The starting design is an antibody Fv directed at a HicA-family addiction module toxin from Bacteroidales.

Target sequence: MKVLKVKVVMTILEANGWIHVRTRGDHWIYRKEGEARPIPVPGNPNDDLAIGTLKSIFRQAGITDEDLKNY

Starting design: VH: EVKLEESGGGLVQAGGSMKLSCVASGFTFSEHGMNWVRQSPEKGLEWVAEIKSKSNGYATHYAESVKGRFSISRDDSRSTVYLQMNNLRAEDTGIYYCTRNLEYTPNAKSYWGQGTSVTVSS VL: DIVLTQSPASLAVSPGQRATISCRPSESLLVPNKNFLNWFQQKPGQPPKLLIYAASKLASGVPARFTGSGSGTDFSLNIHPMEEDDIAMYFCQQTYSSRRTFGGGTKLEIK

Modelled complex:
Amino acid sequence: MKVLKVKVVMTILEANGWIHVRTRGDHWIYRKEGEARPIPVPGNPNDDLAIGTLKSIFRQAGITDEDLKNY
Amino acid sequence: EVKLEESGGGLVQAGGSMKLSCVASGFTFSEHGMNWVRQSPEKGLEWVAEIKSKSNGYATHYAESVKGRFSISRDDSRSTVYLQMNNLRAEDTGIYYCTRNLEYTPNAKSYWGQGTSVTVSS
Amino acid sequence: DIVLTQSPASLAVSPGQRATISCRPSESLLVPNKNFLNWFQQKPGQPPKLLIYAASKLASGVPARFTGSGSGTDFSLNIHPMEEDDIAMYFCQQTYSSRRTFGGGTKLEIK
């Protein structure tokens, strides 16, 4: 898994049914119908996200390596 | 009530150094990113530096014009953000504002200090 | 860095009329469902004050005569009806990048 920009992560989340609902502190809050927990995404759209943060976001979102192949 | 108060400005000779401080109150400081923005008649508003929140790893970003010369830092226990300015140039002259990252919420509001004046003489 | 080309540099408008200020970024500020473009007002001796965020959303306490529009690479701030209290400098700002930039500013005056 390579470093991705926040805007790419936002695009992937939206493509998988996650919707940005608000910002809290320094994080964008994403929610999906039927999911109890929101996903916080840090940074500005053109920032890079560290690999550990990417893995955490995708794990929480249920996003697999197959979902990521075109990004 | 959110308040931001800058200090540490003044007159300094070109090539010199200066450290600005901004004390914050009225919000959970550690959860928010902070910025320095400067203003001069010649250049208008110019973003200078950012330091992100603790949960965003305290990541820093700098304007190209100050990179390598300025260093932004924060002390969450003192609710304070700093700007260390080295090798100052005449073009660094201006009013330096401390500002909090915007939250995208209904009825959003920006928070800026009143500014501290920096004059770099040749 | 993203350059914000703001026009005009100055503008004089009669009370009750419409003032329009343009901001054109050098690249698109659009991410799914959000434009990362803000508008600020600055009166003499004061720090900037947020008017519009996310291109079109009204900030706290800002009158409805201020409207923001546009998307991607073309944005506008509209003031209608123009009032004397609106005499100020106006700046657009992008937060698409952590390396934020501002437009060059527009001085708005009463004609």

All structures and effects on binding described here are computed, not measured. Residues are numbered sequentially along each chain, not by an antibody scheme.

The Fv sits across two target loops. The heavy-chain CDRs gather around the loop carrying target G25 and D26, and heavy-chain Y104 reaches the neighbouring strands at target T23 and W28. Light-chain CDR3 and heavy-chain K52 hold the second loop, from target N44 to D47, while light-chain CDR1 rests against the target helix bearing K7, M10, T11 and E14. Each trial edits the best design so far, called the reference, and is compared with it.

## Trial 1: heavy-chain Y104M

Heavy-chain Y104M leaves the design an equally good binder in the prediction. Tyrosine packs against target W28 and makes a backbone-to-backbone hydrogen bond with target T23, whereas methionine keeps only the packing. A flexible hydrophobic side chain can apparently stand in for the ring. The starting design remains the reference.

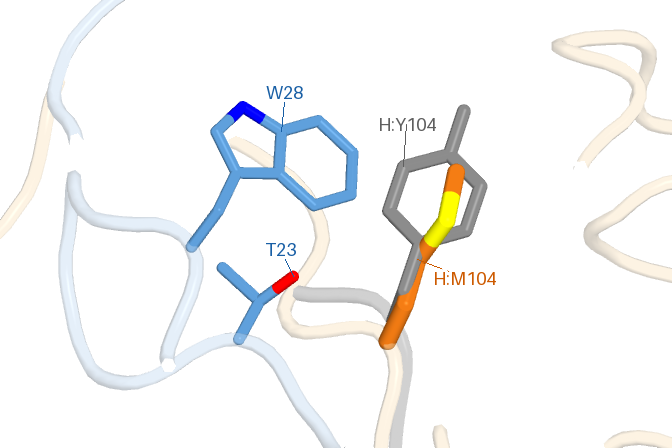
Heavy-chain Y104M beside target T23 and W28, with the old side chain gray, the new one orange and target residues blue. Throughout, dashed lines are the polar contacts of just the one model drawn; the text goes by what most predictions agree on, which may be fewer bonds.

## Trial 2: light-chain Y96V and S97D

Together, light-chain Y96V and S97D are predicted to make the design bind better. Valine keeps the backbone hydrogen bond with target N46 but gives up tyrosine's bond to target K7 and its packing against P45 and N46. Aspartate settles against target N46, which serine only grazed. Contact with target M10 also passes from light-chain V31 to P32. Neither edit can be credited alone, and both enter the new reference.

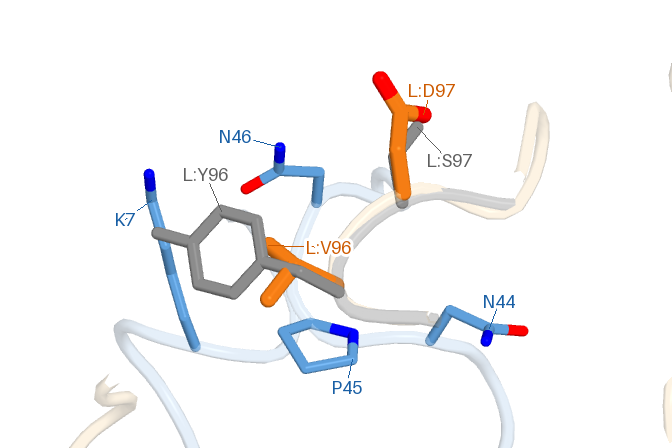
Light-chain Y96V and S97D with target K7, N44, P45 and N46.

## Trial 3: heavy-chain K52R

Here is how the heavy-chain K52R variant fares: it is expected to bind worse. Lysine hydrogen-bonds to target N44 and forms a salt bridge with target D47. Arginine keeps the first bond and touches target G43, but the salt bridge disappears, as do the bonds from heavy-chain G33 to target D26 and light-chain S98 to target N44. The charge is unchanged, so shape probably matters. Lysine stays.

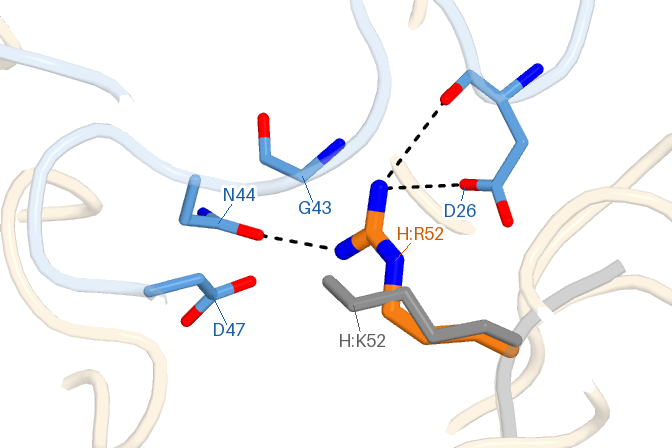
Heavy-chain K52R with target D26, G43, N44 and D47.

## Trial 4: heavy-chain T105Y

Heavy-chain T105Y leaves predicted binding about where it was. Threonine just brushes target T23, and tyrosine just brushes target R22. Neighbouring heavy-chain Y104 gains packing against T23, but the added ring seems to find little to do at this edge of the interface. The reference is unchanged.

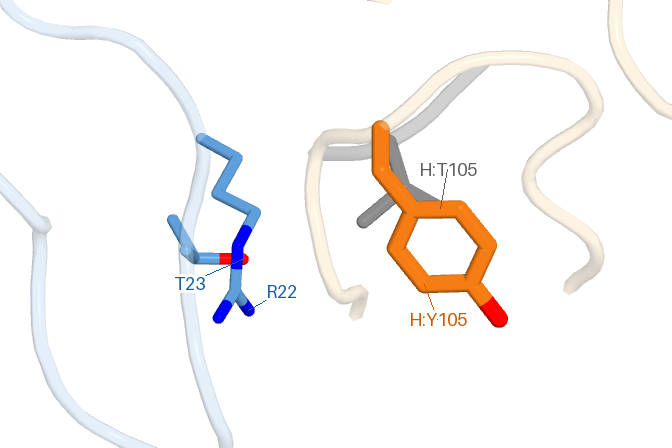
Heavy-chain T105Y near target R22 and T23.

## Trial 5: light-chain V31P

Light-chain V31P makes the design bind far worse in the model. Valine lies against target K7 and P45, spanning helix and loop, while proline holds no lasting contact. Light-chain P32 and N33 also lose their contacts with target E14. A second consecutive proline plausibly forces CDR1 into a shape that fits the helix poorly. Valine is kept.

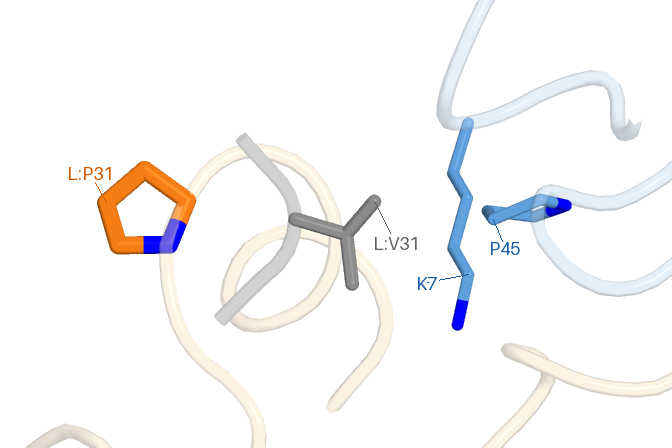
Light-chain V31P with target K7 and P45.

## Trial 6: light-chain D97Q

For the light-chain D97Q variant, the prediction is much weaker binding. Glutamine preserves aspartate's packing against target N46 and adds a hydrogen bond to it. Light-chain V96 gains contact with target P45, and light-chain P32 loses target E14. These contacts hardly explain so large a drop, which may reflect the lost charge or the extra length. The edit is dropped.

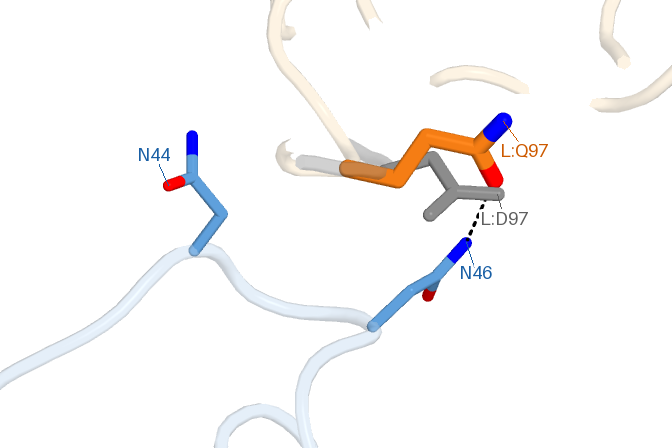
Light-chain D97Q beside target N44 and N46.

## Trial 7: heavy-chain H32D and S53N

Heavy-chain H32D and S53N leave a weaker predicted binder. Histidine's packing against target G25 fades to a glancing touch, and asparagine rests against target D26 without serine's hydrogen bonds. Heavy-chain E103 trades target G25 for N44, and heavy-chain Y104 loses its backbone pairing with target T23 while gaining H20. A salt bridge also forms between light-chain K34 and target E14. Either the lost bonds or a new acid near D26 could be responsible, and neither edit is kept.

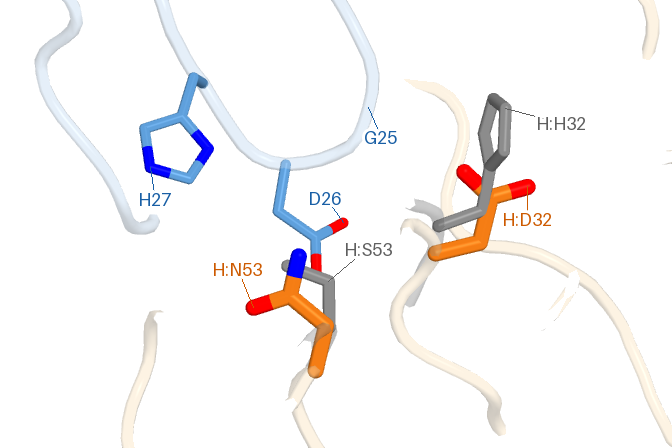
Heavy-chain H32D and S53N with target G25, D26 and H27.

## Trial 8: light-chain D97N

Light-chain D97N is computed to make the design bind worse. A hydrogen bond to target N46 replaces the packing there, and light-chain P32 again loses target E14. Asparagine is nearly aspartate's size but neutral, so this result and the glutamine result together suggest that the negative charge helps, although no salt bridge accounts for it. Aspartate stays.

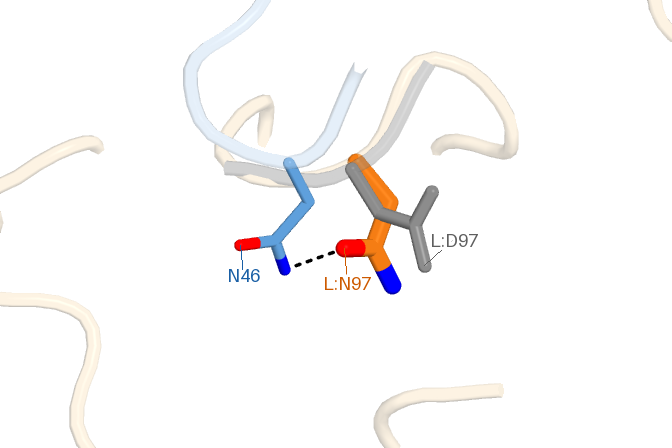
Light-chain D97N beside target N46.

## Trial 9: heavy-chain G33Y

With the heavy-chain G33Y variant, modelled binding is worse. Glycine hydrogen-bonds through its backbone to target D26. Tyrosine instead presses against D26 and bonds to the backbone of target G43. Although heavy-chain N101 gains a bond to target G25, heavy-chain K52 loses its bond to target N44, and heavy-chain S53 loses part of its hold on D26. The ring probably crowds its neighbours, and the reference keeps glycine.

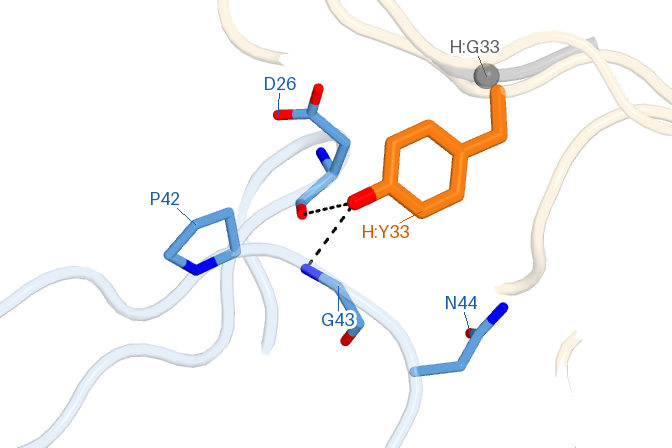
Heavy-chain G33Y with target D26, P42, G43 and N44.

## Trial 10: light-chain V31L

Light-chain V31L leaves the design a weaker binder in the prediction. Leucine still meets target K7 but no longer meets target P45. Since proline loses both, the compact, beta-branched shape of valine seems particularly suited to touching the helix and the loop at once. Valine remains.

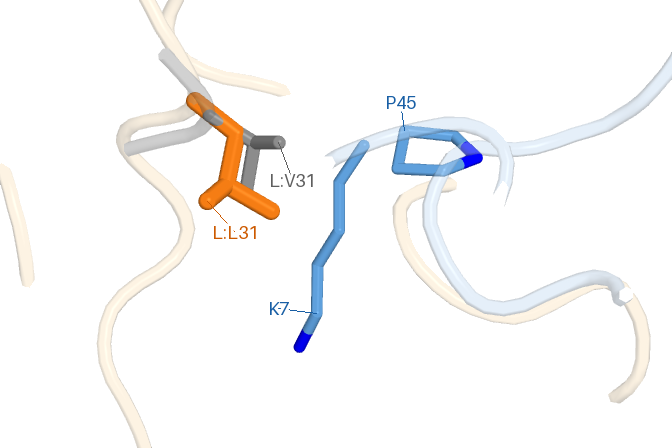
Light-chain V31L with target K7 and P45.

## Trial 11: heavy-chain E50L and light-chain D97T

Heavy-chain E50L and light-chain D97T make predicted binding far worse. In the reference, the glutamate skims target N44 and the aspartate lies against target N46. The variant cannot be placed reliably on the target, so there are no new contacts to interpret. Both edits remove a negative charge, but their effects cannot be separated. Both are discarded.

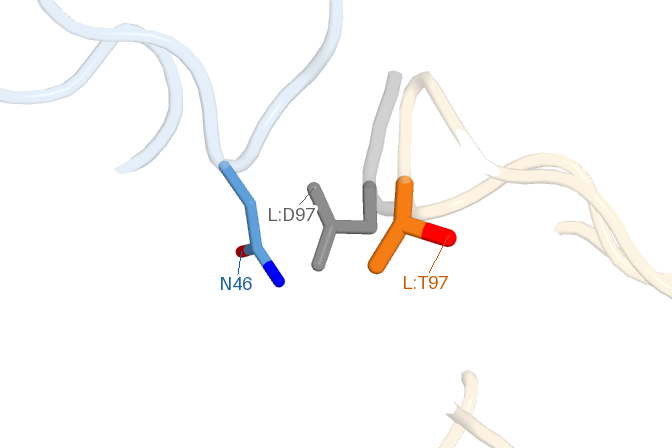
Light-chain D97T with target N46.

## Trial 12: heavy-chain S55G

Here is how the heavy-chain S55G variant fares: it is expected to bind better. Serine and glycine alike only graze target H27, so direct contact does not explain the gain. Heavy-chain N101 moves its hydrogen bond from target D26 to the backbone of G25 and now packs against D26, as heavy-chain S53 ceases to. Glycine's backbone freedom may let CDR2 settle more comfortably. This variant becomes the reference.

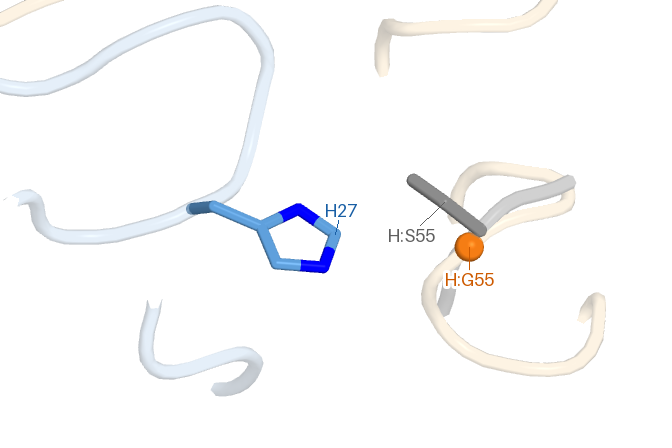
Heavy-chain S55G near target H27.

## Trial 13: heavy-chain Y104W

Heavy-chain Y104W leaves a stronger predicted binder. Tryptophan retains tyrosine's backbone hydrogen bonds with target T23 and its packing against target W28, and it also reaches target H20. Light-chain K34 loses its own contact with W28. Methionine and tyrosine fare alike at this position, so the gain plausibly comes from the broader indole covering both target rings. The edit is carried forward.

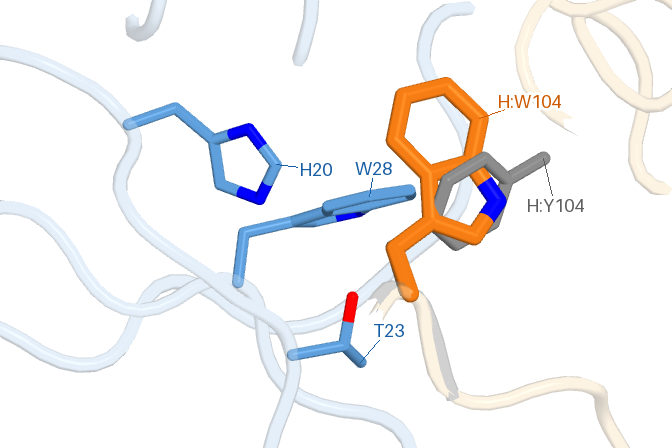
Heavy-chain Y104W with target H20, T23 and W28.

## Trial 14: heavy-chain E103G

Heavy-chain E103G makes no clear difference to computed binding. Glutamate lies along target T23, R24 and G25 and hydrogen-bonds to the G25 backbone, whereas glycine scarcely reaches T23. The contacts alone would suggest a loss. Perhaps they only just repay the cost of taking a flexible, charged side chain out of water. The reference retains glutamate.

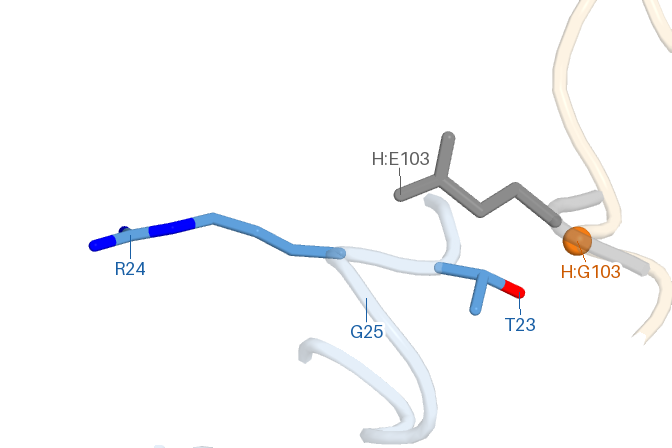
Heavy-chain E103G with target T23, R24 and G25.

## Trial 15: light-chain S98R

For the light-chain S98R variant, the prediction is far weaker binding. Serine hydrogen-bonds to both target N44 and D47, and arginine replaces these bonds with a salt bridge to D47. Heavy-chain N56 loses target P42, and heavy-chain N101 returns to bonding target D26, giving up its newer contacts. The long side chain likely disturbs a site that fits a small hydroxyl, despite the complementary charge. Serine stays.

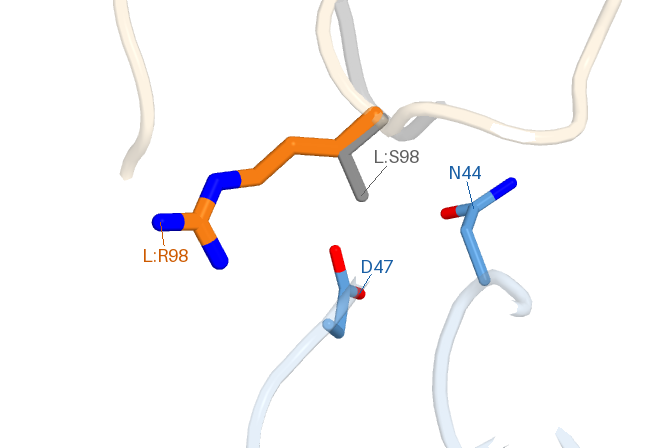
Light-chain S98R beside target N44 and D47.

## Trial 16: heavy-chain T105A

Heavy-chain T105A leaves an equally good binder in the model. Threonine's faint touch on target T23 disappears, and alanine makes no persistent contact. With both a larger and a smaller residue tolerated, this side chain appears to contribute little. The reference is unchanged.

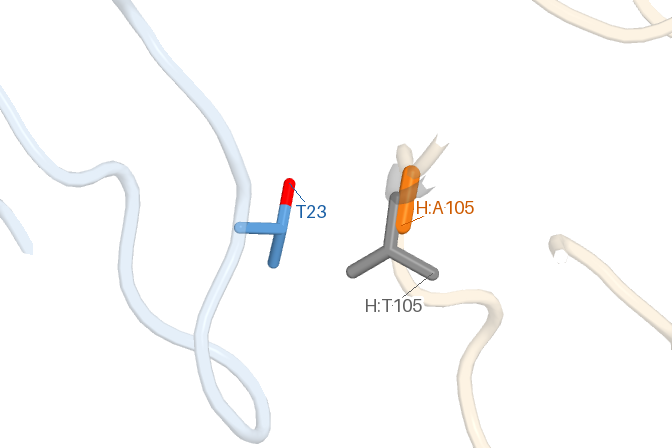
Heavy-chain T105A near target T23.

## Trial 17: heavy-chain E31P and light-chain D97P

Heavy-chain E31P and light-chain D97P are predicted to make the design bind far worse. The glutamate's backbone bond with target D26 and the aspartate's packing against target N46 vanish, and neither proline finds a stable partner. Heavy-chain N101 also loses target G25 and D26, and heavy-chain W104 loses a bond to target T23. Proline restricts the backbone, so either edit could distort its loop. Neither is kept.

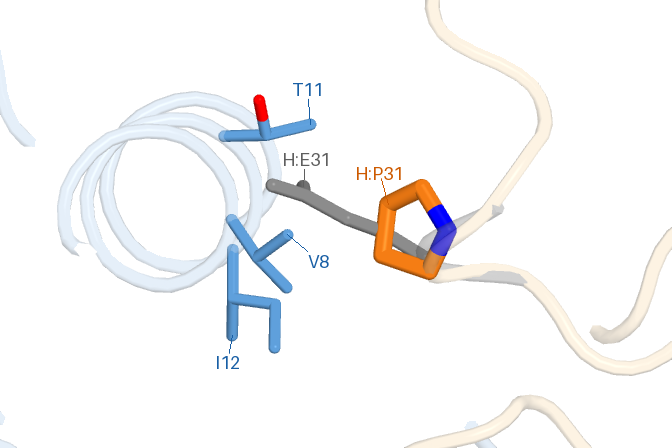
Heavy-chain E31P with target V8, T11 and I12, the old binder laid onto the new pose.

## The resulting design

The best design is the reference set in trial 13, carrying light-chain Y96V and S97D with heavy-chain S55G and Y104W. It is predicted to bind far better than the starting design, and its interface is modelled with confidence.

Final design: VH: EVKLEESGGGLVQAGGSMKLSCVASGFTFSEHGMNWVRQSPEKGLEWVAEIKSKGNGYATHYAESVKGRFSISRDDSRSTVYLQMNNLRAEDTGIYYCTRNLEWTPNAKSYWGQGTSVTVSS VL: DIVLTQSPASLAVSPGQRATISCRPSESLLVPNKNFLNWFQQKPGQPPKLLIYAASKLASGVPARFTGSGSGTDFSLNIHPMEEDDIAMYFCQQTVDSRRTFGGGTKLEIK

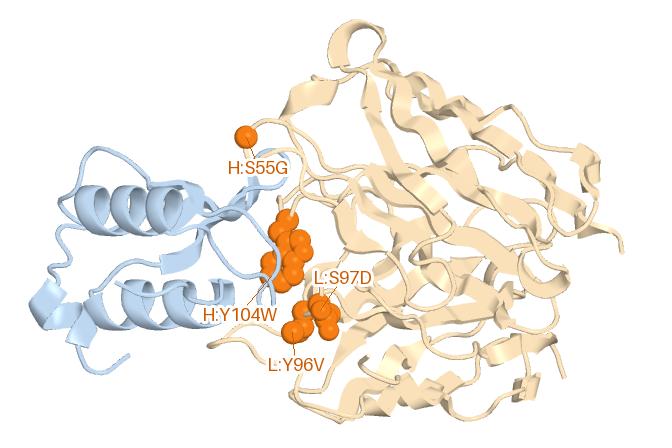
The whole final complex, with the target pale blue, the binder pale orange and side chains that differ from the start as orange spheres.

## What this target wants

At the target's G25–D26 loop, the predictions favor a close network of hydrogen bonds from heavy-chain E31, G33, S53 and N101, many made through the backbone, with heavy-chain H32 packed alongside. Glycine is preferred at heavy-chain positions 33 and 55. Over target H20 and W28, they favor a broad aromatic side chain at heavy-chain 104, with tryptophan the best of those tried.

At the target's N44–D47 loop, they favor lysine at heavy-chain 52, a small hydroxyl at light-chain 98, and a short acid at light-chain 97, accompanied by valine at 96. Between target K7 and P45, compact valine is preferred at light-chain 31. Heavy-chain 103 and 105 look more forgiving.

The predictions disfavor extra bulk at heavy-chain 33, arginine at heavy-chain 52 or light-chain 98, neutral replacements for light-chain D97, and new prolines in the contacting loops. An added hydrogen bond or salt bridge is not enough to improve predicted binding, so judge each by what it displaces nearby.